# Fitting an antibody to a DUF7673 domain-containing protein

How can an antibody grip a surface where charged and oily groups lie side by side? This site on a DUF7673 domain-containing protein from Pseudomonadaceae combines nonpolar helix side chains, which favor burial, with arginines and an aspartate, which need water or polar partners.

Target sequence: MGRSISATLAKALAYQLQRPAIVIAGEQALHRLIPVALRDSGQSRVIGRLLLNLYDGSAYPFDLTELRLLDLELFEDSLRVLMLDYSPEVNVHERVPNGTAIWQRLIALWAPAAVTK

Starting antibody variable domains: VH: EVKLVESGGGLVKPGGSLKLSCAASGFTFSDYLMSWVRQSPEKRLEWVAEVWVITSKKYYPDTVTGRFTISRDNAKNILYLEMSSLRSEDTAMYYCTRDIDAKDSDRALAYWGQGTLVTVSA VL: DILLTQSPASLSASVGETVTITCRASENVLNELAWYQQKQGKSPQLLVYNADNLFEGVPSRFSGSGSDTQFSLKINTLQPEDFGTYYCQHFLILPETFGGGTKLEIK

Predicted structure:
Amino acid sequence: MGRSISATLAKALAYQLQRPAIVIAGEQALHRLIPVALRDSGQSRVIGRLLLNLYDGSAYPFDLTELRLLDLELFEDSLRVLMLDYSPEVNVHERVPNGTAIWQRLIALWAPAAVTK
Amino acid sequence: EVKLVESGGGLVKPGGSLKLSCAASGFTFSDYLMSWVRQSPEKRLEWVAEVWVITSKKYYPDTVTGRFTISRDNAKNILYLEMSSLRSEDTAMYYCTRDIDAKDSDRALAYWGQGTLVTVSA
Amino acid sequence: DILLTQSPASLSASVGETVTITCRASENVLNELAWYQQKQGKSPQLLVYNADNLFEGVPSRFSGSGSDTQFSLKINTLQPEDFGTYYCQHFLILPETFGGGTKLEIK
Repeated sequence: MGRSISATLAKALAYQLQRPAIVIAGEQALHRLIPVALRDSGQSRVIGRLLLNLYDGSAYPFDLTELRLLDLELFEDSLRVLMLDYSPEVNVHERVPNGTAIWQRLIALWAPAAVTK
Repeated sequence: EVKLVESGGGLVKPGGSLKLSCAASGFTFSDYLMSWVRQSPEKRLEWVAEVWVITSKKYYPDTVTGRFTISRDNAKNILYLEMSSLRSEDTAMYYCTRDIDAKDSDRALAYWGQGTLVTVSA
Repeated sequence: DILLTQSPASLSASVGETVTITCRASENVLNELAWYQQKQGKSPQLLVYNADNLFEGVPSRFSGSGSDTQFSLKINTLQPEDFGTYYCQHFLILPETFGGGTKLEIK
């Protein structure tokens, strides 16, 4: 008995089957992270800068070591959003109601001064 | 026990200036987002200023931008609102408010002072 | 600016009744909505934050619900001390506007 599907193909098929659940979990995590990012805290800055990076990575670089500052639940939600954004069907701000206004606010709060020029 | 006490209200002519104070006690003042909210004679509530903790940024609605300035003195635990170019529509009860938790993800105006009345009349 | 429209503008009810007050947002505000009670001659007092979280010390007969653009405040088993004016406020983006209020009168 031999395998009819390579290990690489089997992983791709498993991912396709998991994608709907990844999207649900990622969008729920995004809904939890957005209110945190709109607050006035050190964790808010980290999450806000992560969300800006996912929106436009060339304009808003992100230091991955800042994730170490997050409480565990916020870190896990950040990972869920990264899983969602691995093969995005739409830009991250399009997954959230009123996303254009939210990301304009995130830019005003957390974008580096040179980028906001 | 959180306590906020406003003062400095009064009668002023249009075009005049006034400086409101809010004495705060019962919490670590410097840790909290603080705001000013006014209530018109028609009982409409309007947010008019807030000052953030981490960024120290100050925000205002268009109705008061350029005329009102919020500031805080963390050493004295006093929040201020400097008002200039006052108009009749600025007549209101002015409340000092503290946010529910400026260090956490939640926003709500959890504590309010008793208010100080500002009347702008010729 | 996000406009918050409260309904009804005024309401009369008897002690022991259950009432529901609504707040509709002109744009989606996620769960970033608070409810306040203002009794005659007093400052507003926080009741609910994040749409459905009851602030400490608030009686459990109060509850908030809704999300996005439609929110409700429910008062079960009305008590005489519940009369006053109720306001909603959002915190999604600036300005953080209030609703126009709902006046609750007890028959």

All structures and binding outcomes here are computed, not measured. H: and L: mark the antibody's heavy and light chains, unprefixed residues belong to the target, and numbering runs sequentially along each chain.

At the start, the CDR-H2 loop meets Asp40 and its surroundings, while CDR-H3 reaches Arg39. The light chain forms a salt bridge with Arg39 and covers helical patches around Ile34 and Ile102. Each mutant is made from, and compared with, the best design so far, called the baseline.

## H:R107Q/L:E32F

Would you keep this mutant or drop it?

Prediction: Drop it; modelled binding suffers. In the baseline, L:Glu32 rests against Pro35 and pairs with the charge of Arg39, which H:Arg107 only grazes. Phenylalanine cannot form that salt bridge, a plausible cost, but the mutant has no reliable pose and neither substitution is tested alone.

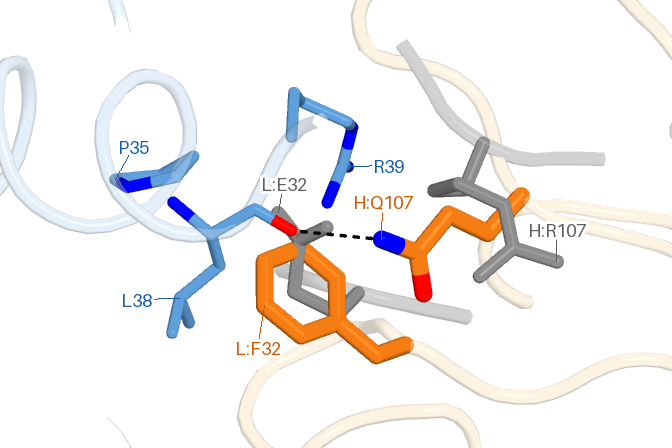
L:E32F and H:R107Q near Pro35, Leu38 and Arg39, with old side chains gray, new ones orange and target residues blue. Here and below, any dashes link polar atoms that lie close in one sampled model; the text counts only contacts that most of the models share.

## H:D104P/L:L94T

What's the binding verdict on this pair?

Prediction: Indifferent, with no real change expected. H:Pro104 gives up the aspartate's marginal contact with Arg39, and L:Thr94 only brushes Arg105, where leucine packs. Neither original side chain seems essential, and the baseline stays.

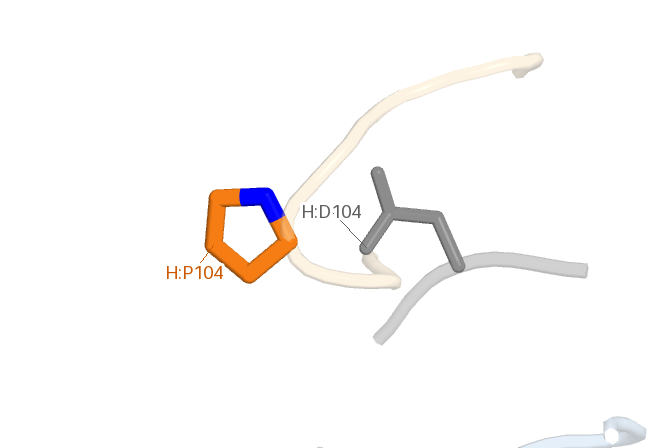
H:D104P, with the old binder overlaid on the new pose and no target residue near enough to draw.

## L:L92G/L:L94F

Does this mutant gain or lose affinity against the baseline?

Prediction: It loses a great deal of computed affinity. The original leucines lie against Ile102 and Arg105, respectively. Glycine removes a nonpolar side chain while phenylalanine adds bulk, so either a cavity or crowding could be responsible. The mutant's placement is too uncertain to tell.

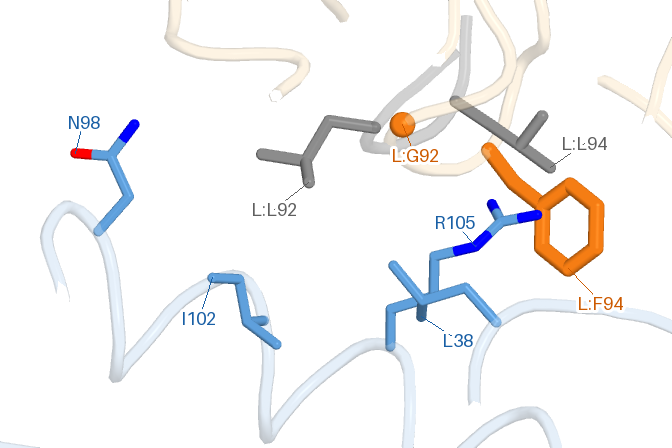
L:L92G and L:L94F with Leu38, Asn98, Ile102 and Arg105.

## H:V53G/H:D106T

If these substitutions were made, would binding suffer?

Prediction: Yes, binding is expected to weaken. In the baseline, H:Val53 hydrogen-bonds to Asp40 through its backbone, and H:Asp106 skims Arg39. Glycine retains the backbone groups but might loosen the loop that positions them. No dependable pose is available to check this, and threonine may also contribute.

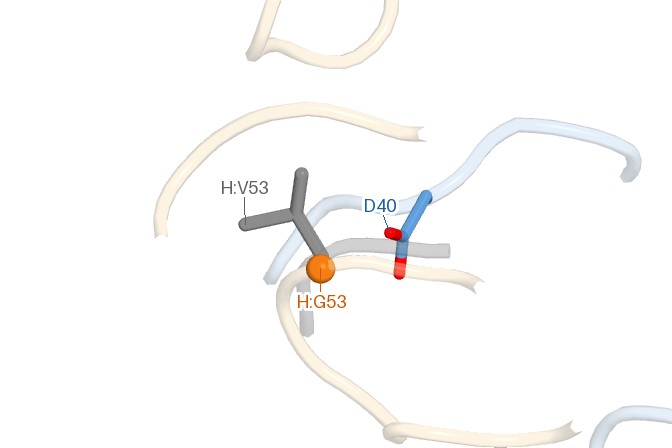
H:V53G beside Asp40.

## L:L30N/L:L94D

Is this pair one to keep or to drop?

Prediction: Drop it; predicted binding falls sharply. L:Leu30 normally covers His31 and Ile34, and L:Leu94 leans on Arg105. Aspartate might look like a partner for that arginine, yet no convincing complex emerges. Replacing both leucines with polar groups probably makes this surface harder to pull out of water.

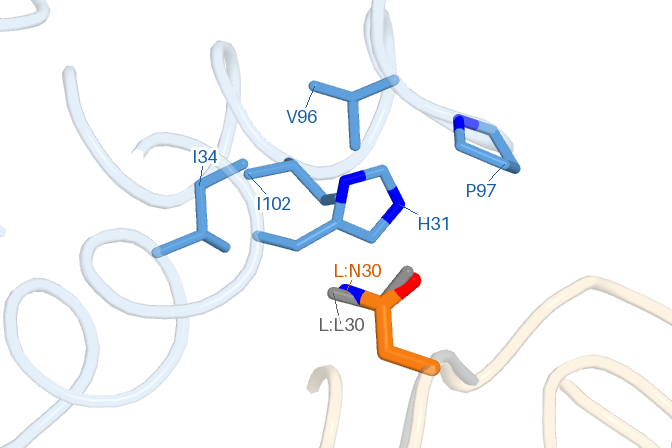
L:L30N overlaid on the earlier design's pose, near His31, Ile34, Pro97 and Ile102.

## H:D106Q/L:L92W

What's the verdict on binding here?

Prediction: Unfavorable, with far weaker modelled binding. The baseline's H:Asp106 hardly reaches Arg39, whereas L:Leu92 nestles against Ile102. Tryptophan is also hydrophobic but may be too large for that space. The mutant cannot be placed with confidence, so crowding remains an inference.

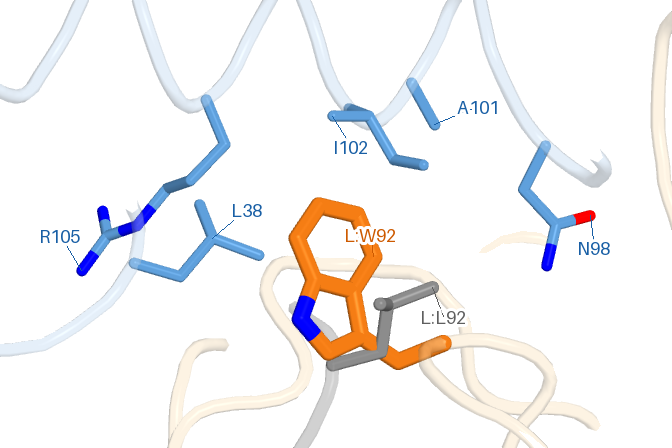
L:L92W among Leu38, Asn98, Ala101, Ile102 and Arg105.

## H:R107E/L:I93K

Is affinity gained or lost with this pair?

Prediction: Much of the predicted affinity is lost. L:Ile93 ordinarily sits against Ala101 and Arg105, so lysine could bring a positive charge beside another. Glutamate meanwhile reverses the charge of H:Arg107, on the fringe of Arg39. Without a trustworthy pose, the new contacts are unknown.

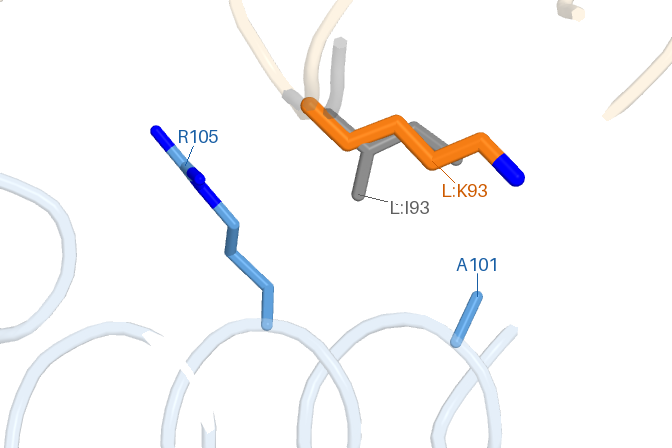
L:I93K overlaid on the earlier design's pose, beside Ala101 and Arg105.

## L:E27S/L:N28H

Would binding suffer with these neighbors replaced?

Prediction: No, it is expected to hold steady. Both original residues hydrogen-bond to Asn98, L:Asn28 through its backbone. Those bonds disappear, although L:His28 still meets Pro97 and H:Asp104 gains contact with Ser41. Water or that new contact may make up the difference. The baseline is unchanged.

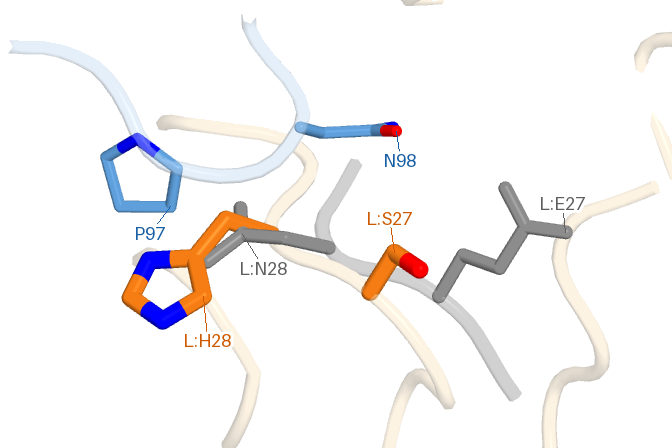
L:N28H and L:E27S beside Pro97 and Asn98.

## H:Y59I/H:R107K

Would you keep these substitutions or drop them?

Prediction: Either way; computed binding hardly shifts. H:Ile59 retains the tyrosine's faint contact with Leu109 but not with Arg105, and H:Lys57 now packs against Leu109. H:Lys107 engages Arg39 more fully than arginine does, but approaches the like charge of Arg105. Gains and costs may cancel, and the pair is not carried forward.

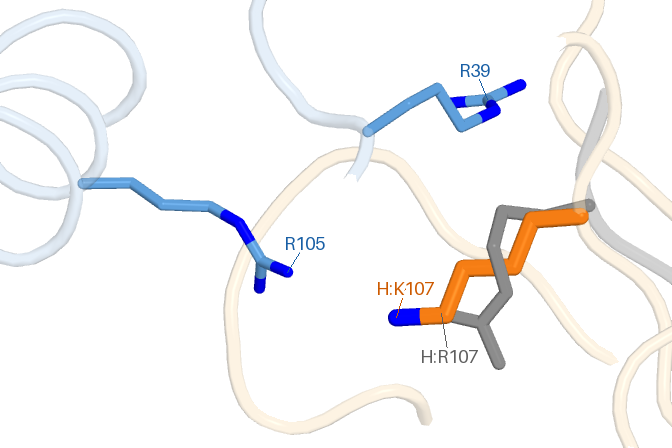
H:R107K with Arg39 and Arg105.

## H:D106E/L:L92P

How does the binding verdict fall for this mutant?

Prediction: Unfavorable; binding is computed to be much weaker. Glutamate preserves the charge of H:Asp106 at the edge of Arg39. Proline removes the leucine that meets Ile102 and constrains the backbone, making it the likelier cause, though no reliable pose supports that reading.

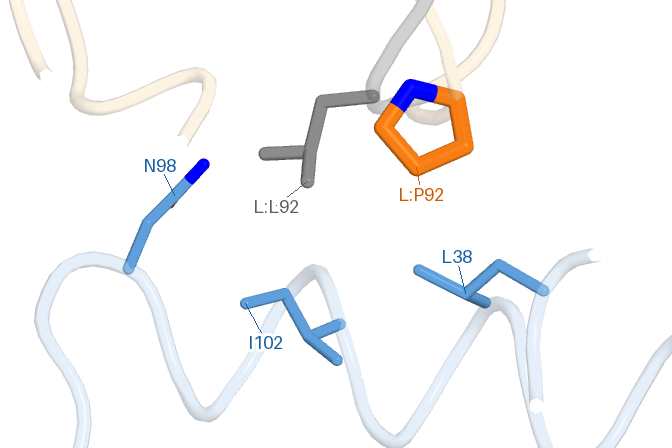
L:L92P near Leu38, Asn98 and Ile102.

## H:R107N/L:L33V

Does affinity rise or fall relative to the baseline?

Prediction: Neither; modelled affinity is conserved. H:Asn107 grazes Arg39 much as arginine does, and neither L:Leu33 nor its valine replacement makes lasting contact with the target. Little changes at the interface, and the baseline stands.

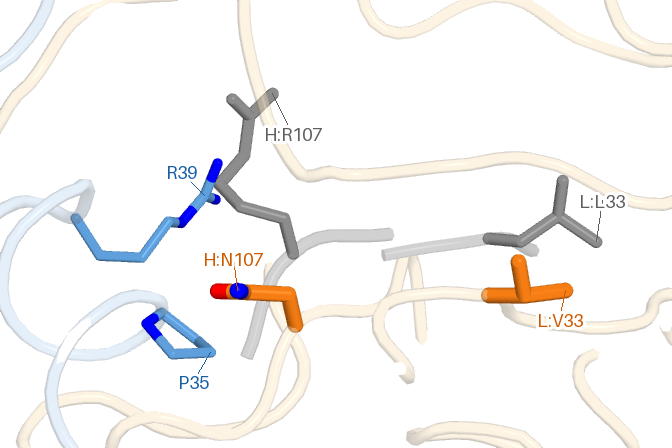
H:R107N and L:L33V with Pro35 and Arg39.

## H:D106W/L:L92Y

If these aromatic residues were introduced, would binding suffer?

Prediction: Yes, predicted binding suffers badly. The substitutions replace H:Asp106 near Arg39 and L:Leu92 against Ile102, leaving the pose unresolved. Glycine, tryptophan, proline and tyrosine in place of L:Leu92 all accompany large losses. This suggests a need for leucine's shape, although each comes with a second substitution.

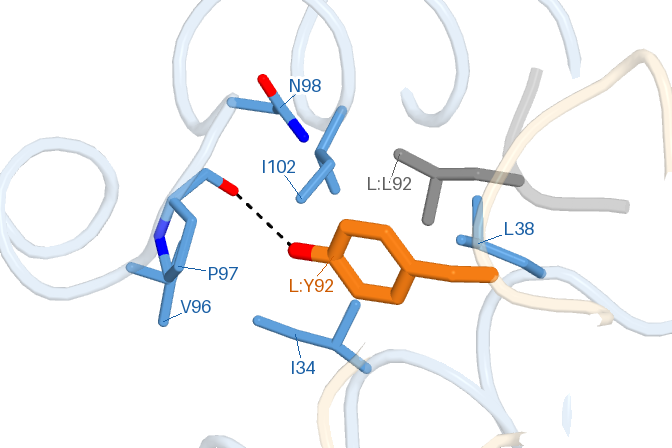
L:L92Y among Ile34, Leu38, Pro97, Asn98 and Ile102.

## H:T55F/H:D104Y

Should this mutant be kept or dropped?

Prediction: Keep it; modelled binding improves. Where H:Thr55 meets only Trp110, phenylalanine also reaches Ser41, Gly42 and Arg45, and its backbone hydrogen-bonds to Asp40. H:Tyr104 turns a glancing contact with Arg39 into packing against Val36, Arg39 and Leu74, plus a hydrogen bond to Asp71.

The broad rings plausibly bury enough surface to outweigh a lost hydrogen bond from H:Lys57 to the Ala108 backbone. Their separate shares are unknown, and both enter the baseline.

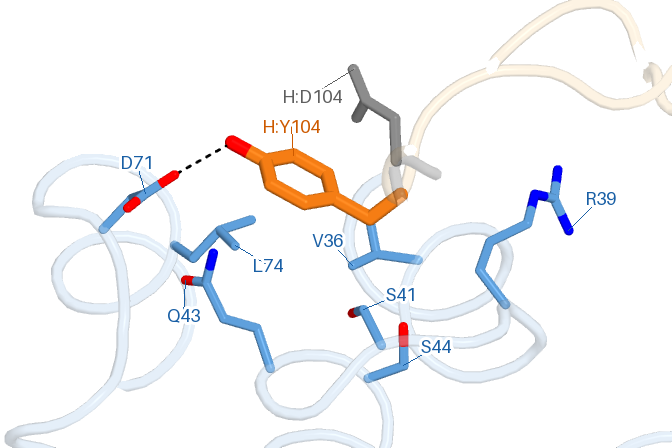
H:D104Y with Val36, Arg39, Ser41, Asp71 and Leu74.

## H:R107K/L:I93L

What's the binding verdict on these substitutions?

Prediction: Favorable, with stronger binding expected. H:Lys107 lies against Arg39, as arginine does in the current baseline, and L:Leu93 keeps isoleucine's partners, Ala101 and Arg105. A subtly better fit is possible, but the contacts do not explain the gain. Both substitutions are carried forward.

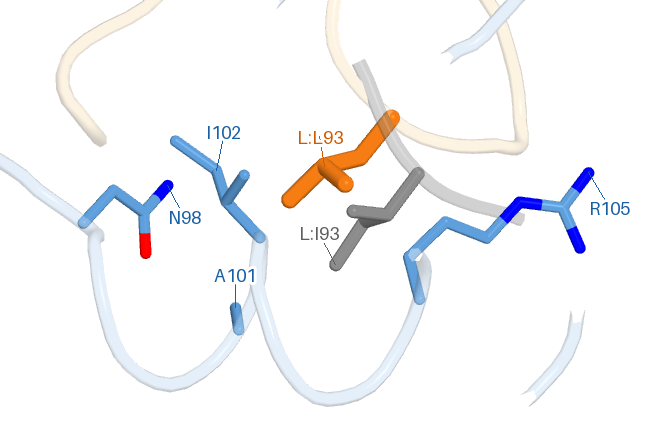
L:I93L near Asn98, Ala101, Ile102 and Arg105.

## H:W52Y/H:F55G

Does this pair gain or lose affinity for the target?

Prediction: It loses heavily in computed affinity. H:Trp52 spans Arg39, Asp40, Leu109 and Trp110, while tyrosine retains only Asp40. H:Gly55 gives up all the phenylalanine's steady contacts, including its backbone hydrogen bond. H:Ser105 picks up Val36, apparently too little to offset the lost aromatic surface, so the baseline stays.

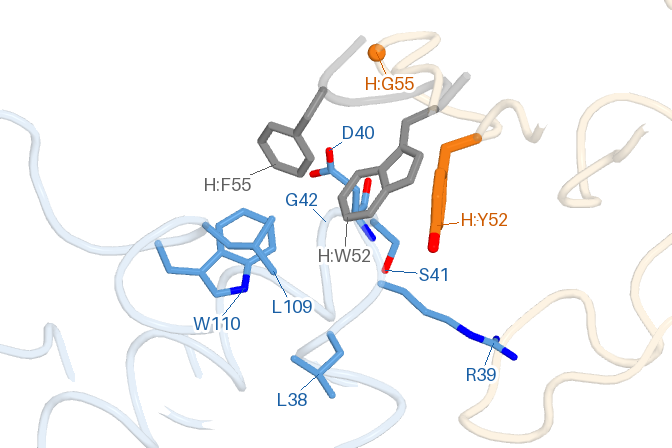
H:W52Y and H:F55G with Arg39, Asp40, Ser41, Gly42, Leu109 and Trp110.

## H:I54R/L:E96Y

Would binding suffer if this pair were introduced?

Prediction: No, it is expected to improve. H:Arg54 preserves isoleucine's backbone bond to Asp40 and its packing with Asp40 and Ser41, while H:Phe55 now also rests on Asp40. Neither L:Glu96 nor L:Tyr96 touches the target consistently. A positive charge near Asp40 might help, but the contacts leave the cause open. Both substitutions join the baseline.

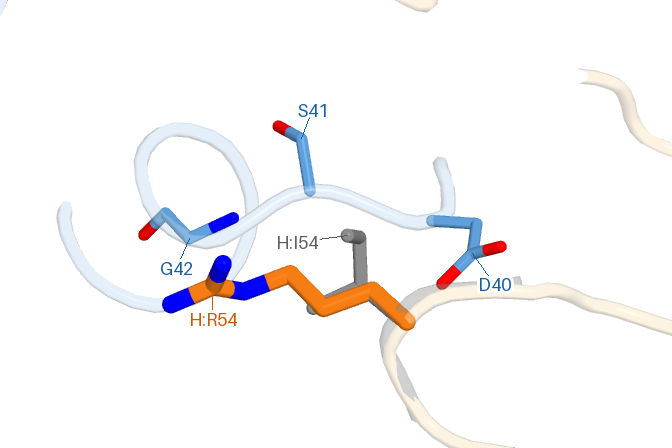
H:I54R beside Asp40, Ser41 and Gly42.

## H:W52R/H:V53L

Would you keep this pair or drop it?

Prediction: Drop it; modelled binding is far weaker. H:Arg52 keeps Asp40 and hydrogen-bonds to the Leu38 backbone, but loses tryptophan's other partners and sits near positively charged Arg105. H:Leu53 preserves the backbone bond to Asp40, whereas H:Phe55 loses its hold on Asp40 and Ser41. Lost packing and repulsion probably outweigh new contacts of H:Lys107 with Arg39 and L:Leu92 with Leu38.

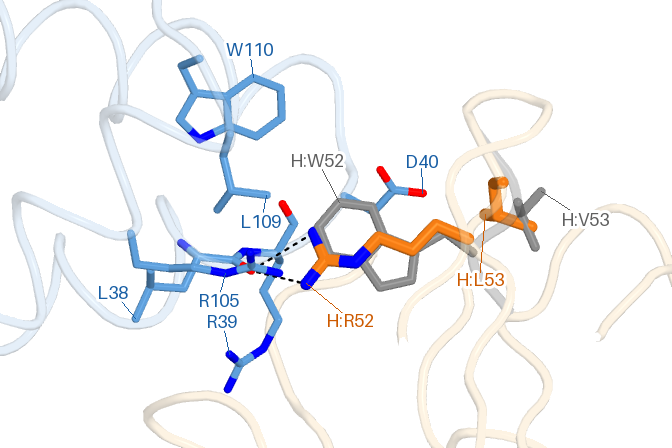
H:W52R and H:V53L with Leu38, Arg39, Asp40, Arg105, Leu109 and Trp110.

## The resulting design

The best design carries H:I54R/H:T55F/H:D104Y/H:R107K/L:I93L/L:E96Y. It is predicted to bind far better than the start, with a confidently modelled interface.

Final sequences: VH: EVKLVESGGGLVKPGGSLKLSCAASGFTFSDYLMSWVRQSPEKRLEWVAEVWVRFSKKYYPDTVTGRFTISRDNAKNILYLEMSSLRSEDTAMYYCTRDIDAKYSDKALAYWGQGTLVTVSA VL: DILLTQSPASLSASVGETVTITCRASENVLNELAWYQQKQGKSPQLLVYNADNLFEGVPSRFSGSGSDTQFSLKINTLQPEDFGTYYCQHFLLLPYTFGGGTKLEIK

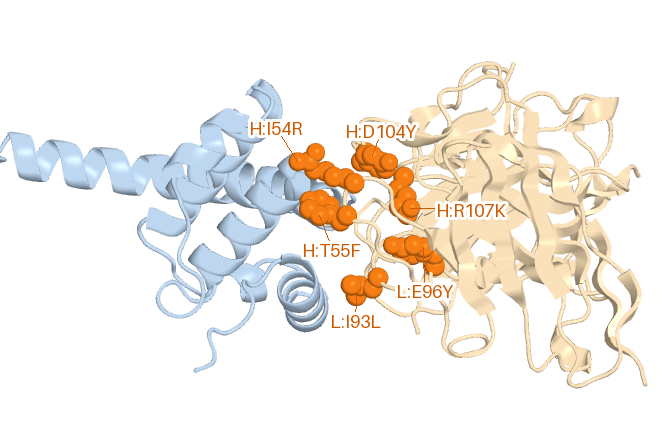
The final complex, with the target pale blue, the antibody pale orange and side chains that differ from the start as orange spheres.

## What this target wants from a binder

The predictions favor aromatic side chains around the target's Arg39 to Ser41 loop. H:Trp52 and H:Phe55 span from that loop to Trp110, while the backbones of H:Val53, H:Arg54 and H:Phe55 hydrogen-bond to Asp40. H:Tyr104 ends up against Arg39, Asp40 and Ser41, so its earlier bond to Asp71 appears dispensable. Arg39 also finds polar partners in the H:Ser105 backbone and the acidic L:Glu32.

Along the helices, the predictions favor medium-sized aliphatic residues: L:Leu30 against His31, Ile34 and Pro35, L:Leu92 against Ile102, and L:Leu93 against Ala101, Ile102 and Arg105. There appears to be more freedom at L:Glu27, L:Asn28 and H:Tyr59, and L:Leu94 tolerates threonine.

Because all substitutions come in pairs, single-position rules remain inferences. With that caution, the predictions argue against stripping aromatic bulk from CDR-H2, putting glycine in that loop, reshaping L:Leu92, removing the salt bridge to Arg39, or swapping the light chain's nonpolar contacts for charged or strongly polar groups.